Side-chain swaps in a nanobody against a DUF7041 domain-containing protein

The target is a DUF7041 domain-containing protein from Arachnida, possibly just one domain of it.

Target sequence: MTGEEKVVPITTNPSINDDSCPAVARVSFKAPLFWRQNPTLYFAQIESQFAIAGITKDETKYHHVVAAIETDVIAQVSDIILNPPEELKYEALKERLIEQFADSETHRLKLLLQEL

Starting nanobody, numbered sequentially rather than by an antibody scheme: EVQLQASGGGLVQAGGSLRLSCAASRSLAFFLSTGWYRQAPGKQRELVASISSNRTIKYPDSVKGRFAISRDNAENTVYLQMNSLKPEDTAVYYCNTQAYNGREFWGQGTQVTVSS

Modelled complex:
């Protein structure tokens, strides 16, 4: 060392700043709850939040979204939660959630017609 | 928007082997499962092999031990190795995927003919 142990020591350990140090920055980030009424807008916003937080790994994004999904939403997409792909987990989950809830306006219209 | 291209069929004598290929237009990570079905003239389409996103493989008893399904994620391709072929295996073979959003996609058929 140059004399001060500024080491995060180890403040300049370049091999650590990869996803090999996953607990530090990501512990401070908490994704907003999933918006089933407008999933496309949800993902546009959360992807901006990932960029601000420095979250770049697909699997890390996946876990943040899973943690932000309410129980009844998880039950509706249990196929991917229980059988996630080996890669592209976030991208697959994102597509699945958008497809599941893209027809929420159609669903609400059907409910209104039943109440008439 | 998902295209599946099946190839590798042909004419082969009983006891012979063929390998079928199914190339997908997108990553296999977006599919819950991928598989092969066959349809002989006058018969219903039946499952031949499937492989799920968690690598669970299923075969009907009629082909178990003779056929092997595999996938290559780098090439977005699923293979069916068919060994010890019998005249009863003569059919049009179709590859199929099921996306996580519940949609199914089918490839063009490829003819397999097994002569005695």
């Amino acid at each position: 060392m140059t004399g001060e142990e500024k080491v995060v020591p180890i403040t300049t350990n370049p091999s650590i700043n990869d996803d090999s140090c996953p607990a530090v920055a990501r512990v401070s980030f908490k994704a907003p709850l999933f918006w089933r009424q407008n999933p496309t807008l949800y993902f546009a916003q959360i992807e901006s939040q990932f960029a601000i937080a420095g979250i770049t790994k697909d699997e890390t994004k996946y876990h943040h979204v899973v943690a932000a999904i309410e129980t009844d939403v998880i039950a509706q997409v249990s196929d991917i939660i229980l059988n996630p792909p080996e890669e592209l987990k976030y991208e697959a989950l994102k597509e699945r959630l958008i497809e599941q809830f893209a027809d929420s306006e159609t669903h609400r219209l059907k409910l209104l017609l039943q109440e008439l | 928007e998902v295209q599946l291209q099946a190839s590798g069929g042909g004419l082969v004598q009983a006891g012979g082997s063929l390998r079928l290929s199914c190339a997908a237009s997108r990553s296999l990570a977006f599919f819950l499962s991928t598989g092969w079905y066959r349809q002989a003239p006058g018969k219903q389409r039946e499952l031949v092999a499937s492989i799920s996103s968690n690598r669970t493989i299923k075969y009907p008893d009629s082909v178990k031990g003779r056929f092997a399904i595999s996938r290559d994620n780098a090439e977005n391709t699923v293979y069916l190795q068919m060994n010890s072929l019998k005249p009863e295996d003569t059919a049009v073979y179709y590859c199929n995927t099921q996306a996580y959003n519940g949609r199914e996609f089918w490839g063009q058929g490829t003819q397999v003919t097994v002569s005695s």

Every structure and binding outcome here is computed rather than measured.

1. The first mutant carries Y100->F, removing a hydroxyl from the binder's CDR3. The starting design, our incumbent, cannot be placed reliably on the target, so the tyrosine's partners are unknown. The predicted binding outcome against the incumbent is a loss. The mutant has no dependable placement either, so contacts cannot explain the difference.

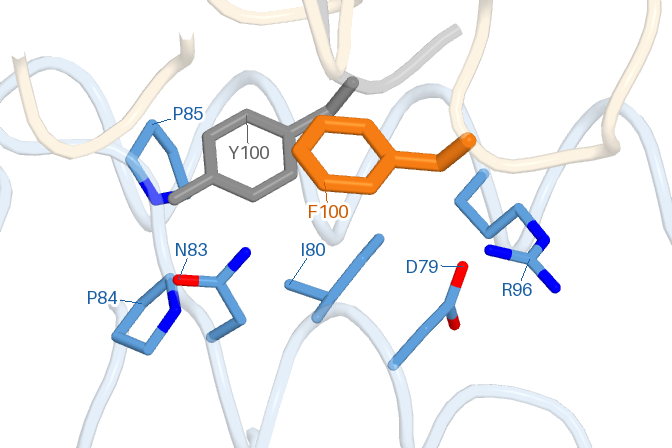
The Y100->F swap, with the old side chain gray, the new one orange, and target residues including D79, I80, N83 and P85 blue. Only one of the repeated predictions is pictured each time, with dashes for its possible hydrogen bonds; the text follows the consensus of the predictions, so the two can differ.

2. R55->E reverses a charge in CDR2, again at a residue with no assignable contacts. The modelled affinity trails that of the incumbent. Placement stays uncertain and offers no structural explanation, and R55 is kept.

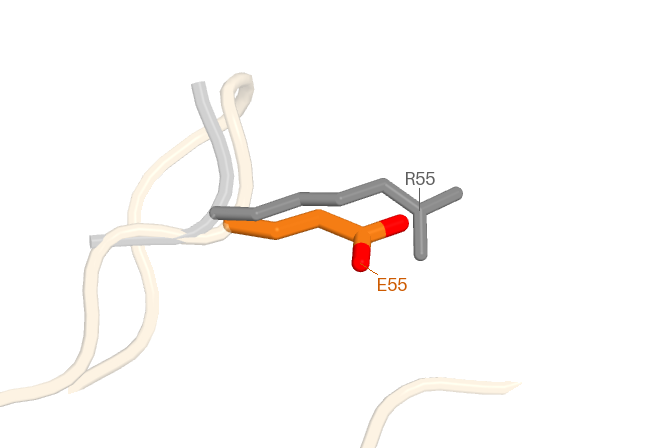
The R55->E swap, with the old binder overlaid on the new pose and no target residue near enough to draw.

3. This mutant combines F30->L in CDR1, S53->G and N54->Q in CDR2, and A99->K in CDR3. None of the old residues has known partners. Its predicted binding is stronger than the incumbent's, so all four swaps carry forward. An interface now emerges. Binder L30 rests against target L88 and A92, and binder G53 forms a backbone-to-backbone hydrogen bond with target E86. Binder Q54 lies along target N83, P84 and P85, hydrogen bonding to the P84 backbone. Binder K99 leans on target E95 and makes salt bridges with it and E99. Pairing leucine with a nonpolar patch and lysine with an acidic helix face plausibly helps, but no single swap can take the credit.

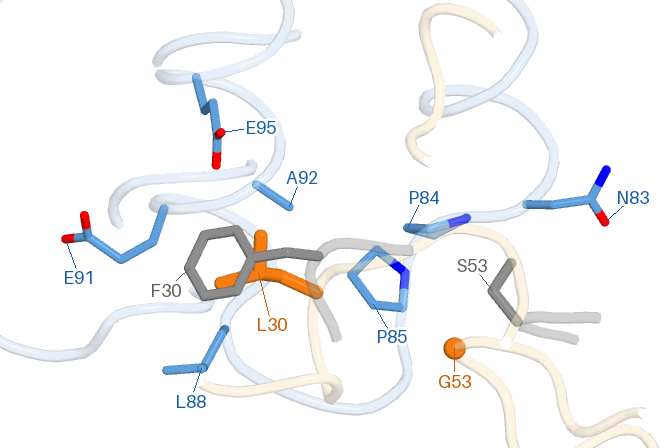
The F30->L and S53->G swaps, with target residues including P84, P85, L88 and A92.

4. Q54->S shortens the CDR2 side chain that lies along target N83 to P85 and bonds to the P84 backbone. In the prediction, this mutant seems to bind far less strongly than the incumbent. It no longer has a credible docking position. Serine is still polar, but probably too short to reproduce glutamine's contact with the target loop.

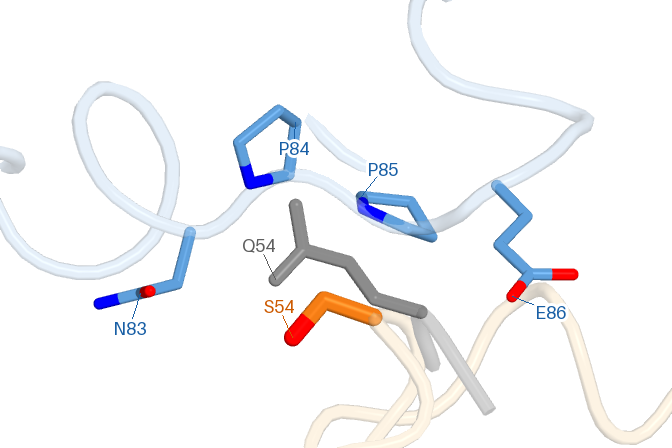
The Q54->S swap beside target N83, P84, P85 and E86.

5. L30->M and G53->I replace the leucine touching target L88 and A92 and the glycine bonded to target E86. After these swaps, computed affinity is lower, and the incumbent stays. The binder shifts, with its M30 meeting target E95 and its I53 meeting target P85. Binder A29 moves from target E87 to L88 and E91, binder Q54 switches its hydrogen bond from the target's P84 backbone to that of N83, and binder R55 stops resting against target E86. A branched side chain at 53 may hinder the close backbone approach, though methionine could also drive the shift.

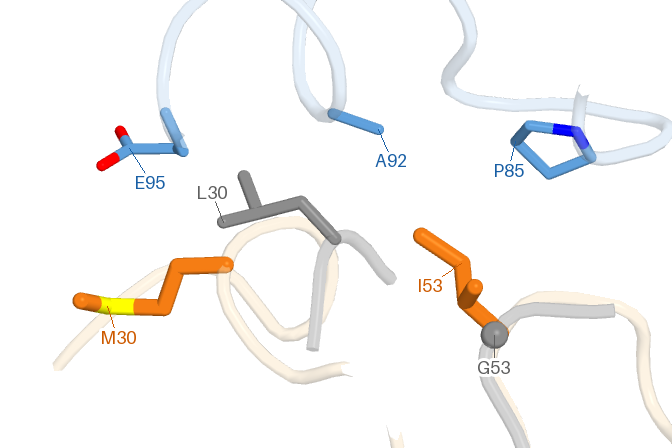
The L30->M and G53->I swaps near target P85, A92 and E95, with the old binder overlaid on the new pose.

6. K99->F and N101->Y put two aromatic rings into CDR3. The lysine pairs with target E95 and E99, while the asparagine touches target R96 and hydrogen bonds to E99. If the binder takes on both, its engagement is expected to be severely impaired. No reliable complex results. Losing the salt bridges is a plausible cause, as is crowding at 101.

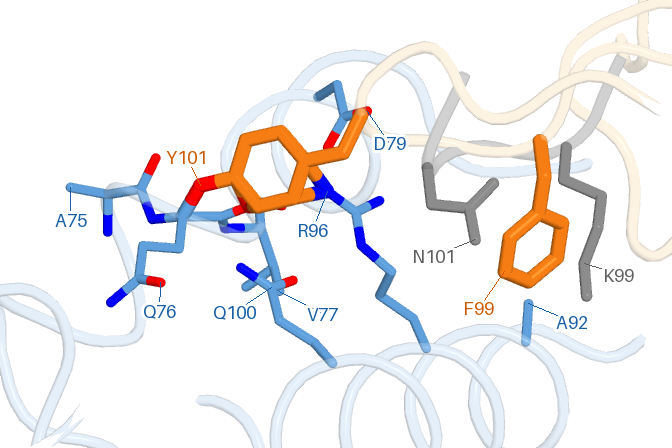
The K99->F and N101->Y swaps, with target residues including D79, A92, R96 and Q100.

7. N101->S alone trims that same asparagine, which sits against target R96 and bonds to E99. Compared with the incumbent, the predicted outcome is a gain, and this mutant takes over. Serine keeps the hydrogen bond but gives up the R96 contact, while binder R55 gains a salt bridge to target E87. A smaller residue may let CDR3 settle more comfortably beside the target helix.

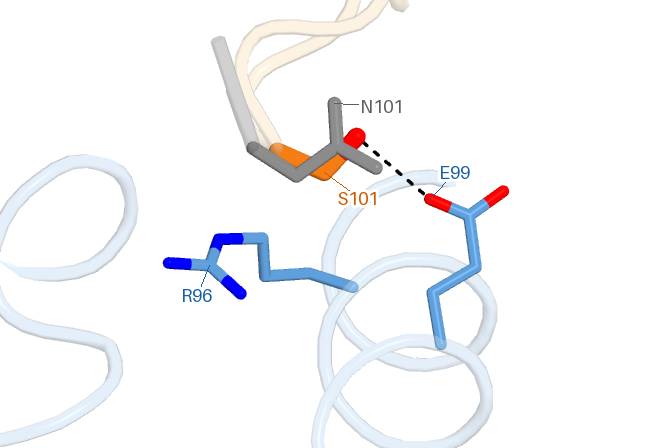
The N101->S swap beside target R96 and E99.

8. G53->S and Q54->N restore the starting CDR2 residues, alongside Q98->E and E104->Q in CDR3. The old CDR2 pair contacts target N83, P84 and E86, whereas the CDR3 pair has no steady partner. The affinity computed for this set falls short of the incumbent's. Binder S53 keeps the backbone bond to target E86 and also touches P85. Binder N54 bonds to target N83 instead of the P84 backbone, and binder R55 loses its bridge to target E87. Shorter reach at 54 would fit the Q54->S result, although four simultaneous swaps leave the cause open.

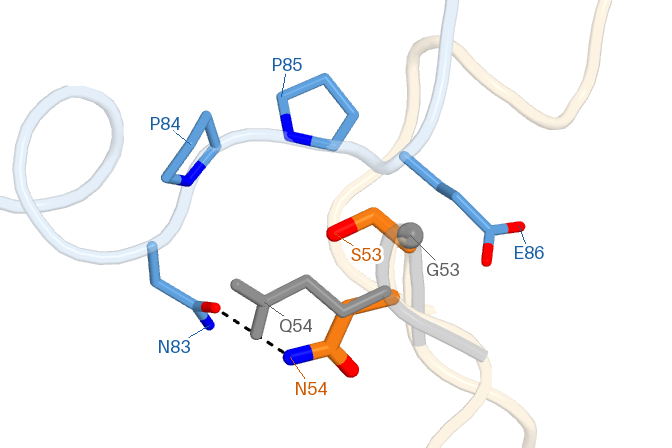
The G53->S and Q54->N swaps along target N83, P84, P85 and E86.

9. L30->Q, R55->K, Y100->H and S101->F span all three CDRs. On the target, the leucine touches L88, E91 and A92, the arginine pairs with E86 and E87, and the serine bonds to E99. The tyrosine nestles against target D79, I80 and P85 and hydrogen bonds to the N83 backbone. This mutant's modelled binding is far weaker than the incumbent's. Its placement is unresolved. Added polarity at 30, a smaller ring at 100 and bulk at 101 could each contribute.

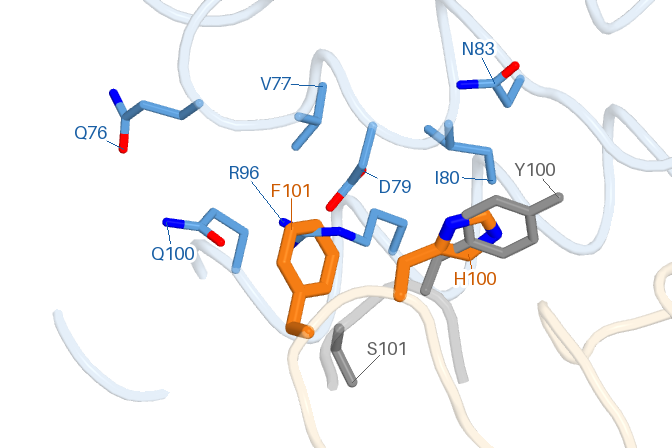
The Y100->H and S101->F swaps overlaid on the earlier design's pose, with target residues including D79, I80, N83 and R96.

10. R55->G and S101->G remove the side chain bridging to target E86 and E87 and the one bonding to target E99. By prediction, the mutant seems to bind more strongly, and it becomes the incumbent. Binder G55 only grazes target E86, the backbone of binder G101 hydrogen bonds to target D79, and binder Y100 gains contact with target R96. Glycine's small size and flexibility may seat CDR3 well enough to outweigh the lost salt bridges, but the two swaps are not tested separately.

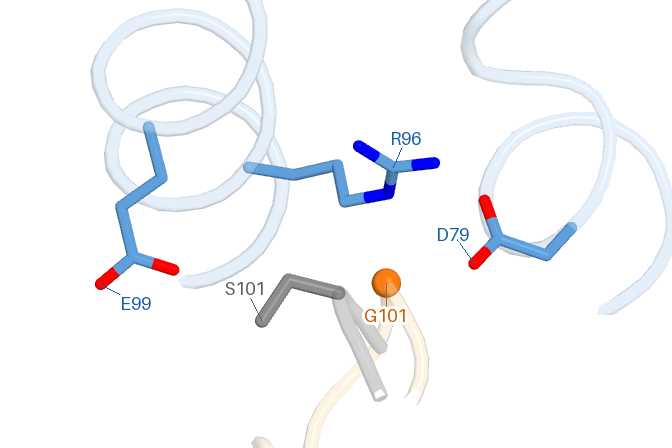
The S101->G swap with target D79, R96 and E99.

11. G101->E and R103->K alter the CDR3 glycine bonded to target D79 and the arginine paired with target E99. With both in place, predicted affinity is much lower than the incumbent's. No trustworthy arrangement remains. Glutamate could be repelled by target D79 and E99, and lysine may not reproduce arginine's reach and bonding geometry.

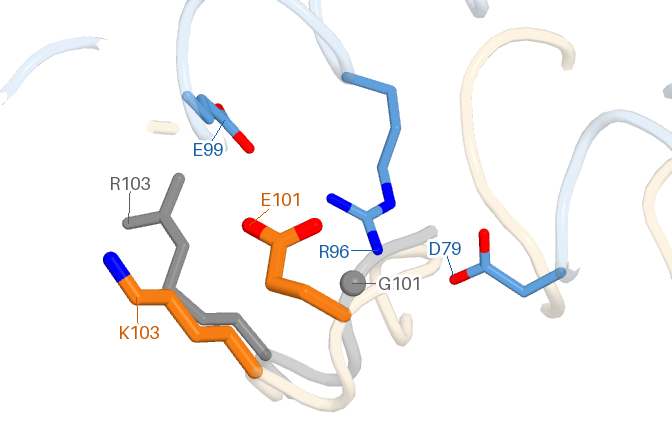
The G101->E and R103->K swaps with target D79, R96 and E99.

12. Y100->P replaces the tyrosine that now contacts target D79, I80, P85 and R96 and bonds to the N83 backbone. Should the binder adopt it, engagement is expected to suffer badly. The mutant cannot be positioned with confidence. Proline has neither the aromatic surface nor the hydroxyl, and its constrained backbone may also distort CDR3.

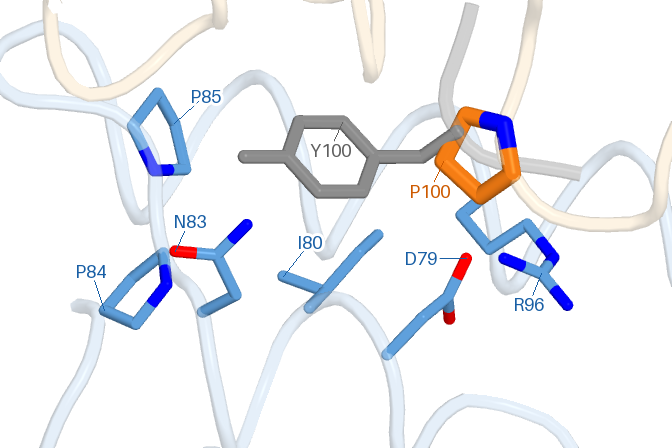
The Y100->P swap, with target residues including D79, I80, P85 and R96.

13. A29->T changes a CDR1 alanine that only brushes target P85, E87 and L88, while Y100->W enlarges the ring lying against target D79, I80, P85 and R96. The computed outcome relative to the incumbent is a large loss. Yet threonine makes the same light contacts, and tryptophan keeps tyrosine's partners and hydrogen bond while adding target A92. Elsewhere, binder Q54 loses its contact with target N83, framework N73 its hydrogen bond to target E87, and binder K99 its close fit against target E95. The larger ring may nudge the rest of the binder out of register, though threonine could share the blame.

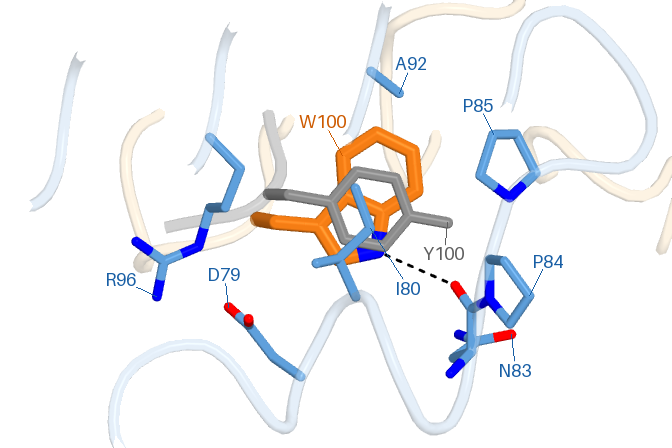
The Y100->W swap, with target residues including I80, P85, A92 and R96.

14. Y100->D puts a short acid in place of the ring touching target D79, I80, P85 and R96. The affinity it confers is predicted to lag far behind the incumbent's. There is no dependable model of its contacts. Aspartate probably leaves the nonpolar surface uncovered while bringing a like charge near target D79.

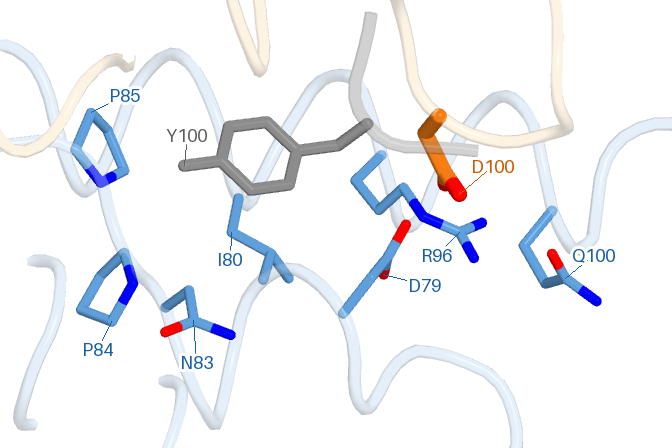
The Y100->D swap overlaid on the earlier design's pose, with target residues including D79, I80, P85 and R96.

15. Q54->V and G101->W introduce hydrophobic residues where glutamine rests against target N83 and glycine bonds to target D79. For this mutant, computed binding is much weaker than for the incumbent. It finds no convincing position on the target. Valine lacks glutamine's reach and tryptophan may crowd CDR3, either of which would fit earlier mutants at these positions.

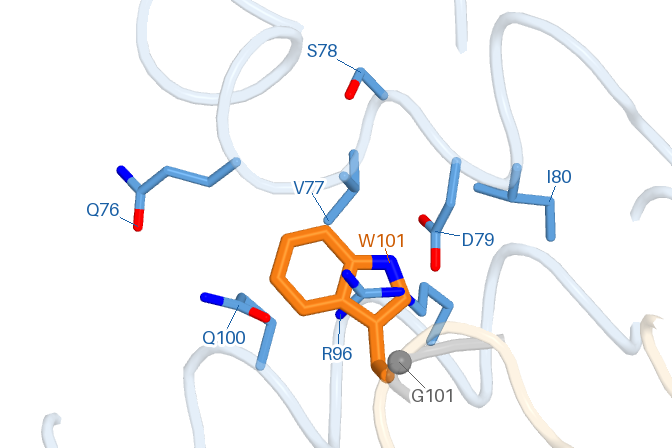
The G101->W swap overlaid on the earlier design's pose, with target residues including V77, D79, I80 and R96.

16. Y100->V offers a small hydrophobic side chain where tyrosine meets target D79, I80, P85 and R96. In the model, the mutant appears to bind far less strongly than the incumbent. Its placement becomes uncertain. Hydrophobicity alone seems insufficient, presumably because valine can neither span this site nor reach the target's N83 backbone with a hydrogen bond.

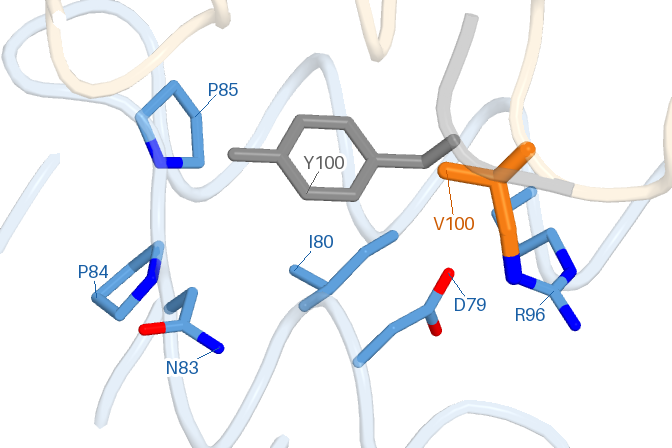
The Y100->V swap, with target residues including I80, N83, P85 and R96.

17. K99->R and G101->S replace the lysine paired with target E95 and E99 and the glycine bonded to target D79. After these swaps, predicted affinity is far below the incumbent's. No contacts can be assigned reliably. Serine at 101 is compatible with a defined interface in mutant 7, which casts suspicion on arginine's bulkier head group, but that mutant also differs at 55, so the cause is not isolated.

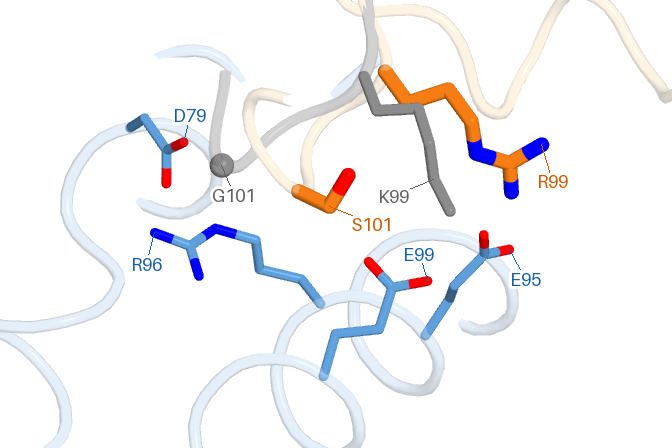
The K99->R and G101->S swaps overlaid on the earlier design's pose, with target D79, E95, R96 and E99.

The best design overall is mutant 10, which differs from the start by F30->L, S53->G, N54->Q, R55->G, A99->K and N101->G. Its predicted binding is far better than the starting design's, although the modelled interface is only moderately confident.

Final sequence: EVQLQASGGGLVQAGGSLRLSCAASRSLALFLSTGWYRQAPGKQRELVASISGQGTIKYPDSVKGRFAISRDNAENTVYLQMNSLKPEDTAVYYCNTQKYGGREFWGQGTQVTVSS

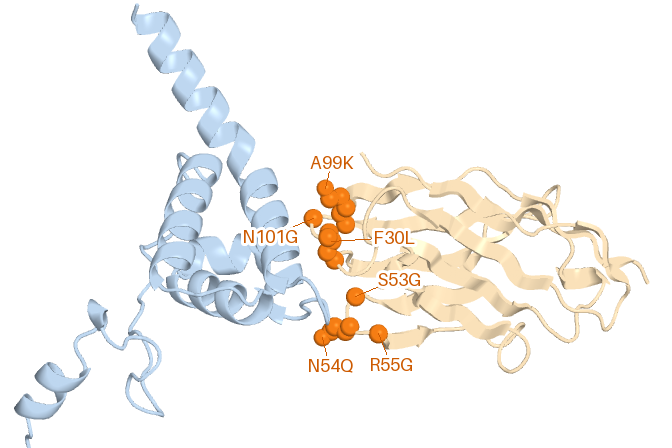
The whole final complex, with the target pale blue, the binder pale orange, and side chains that differ from the start as orange spheres.

The predictions favor a binder that covers the target's N83 to L88 loop and its flanking helices. In CDR3, they favor tyrosine at 100, lying against target D79, I80, P85 and R96 and bonding to the N83 backbone, followed by glycine at 101, whose backbone reaches target D79. The target's acidic E95 and E99 are met by positive side chains at binder R26, K99 and R103, though binder E1 leaves a like charge nearby. Leucine at binder position 30 suits target L88 and A92. Along the target loop, binder G53 bonds to the E86 backbone, the long polar side chain of binder Q54 reaches N83, and framework N73 bonds to E87. Salt bridges from binder position 55 appear dispensable, at least with glycine at 101.

The predictions argue against replacing binder Y100 or shortening Q54. With less certainty, because those swaps come in combinations, they also disfavor bulk at 53, bulk or negative charge at 101, and substitutes for L30, K99 or R103, even ones with similar chemistry.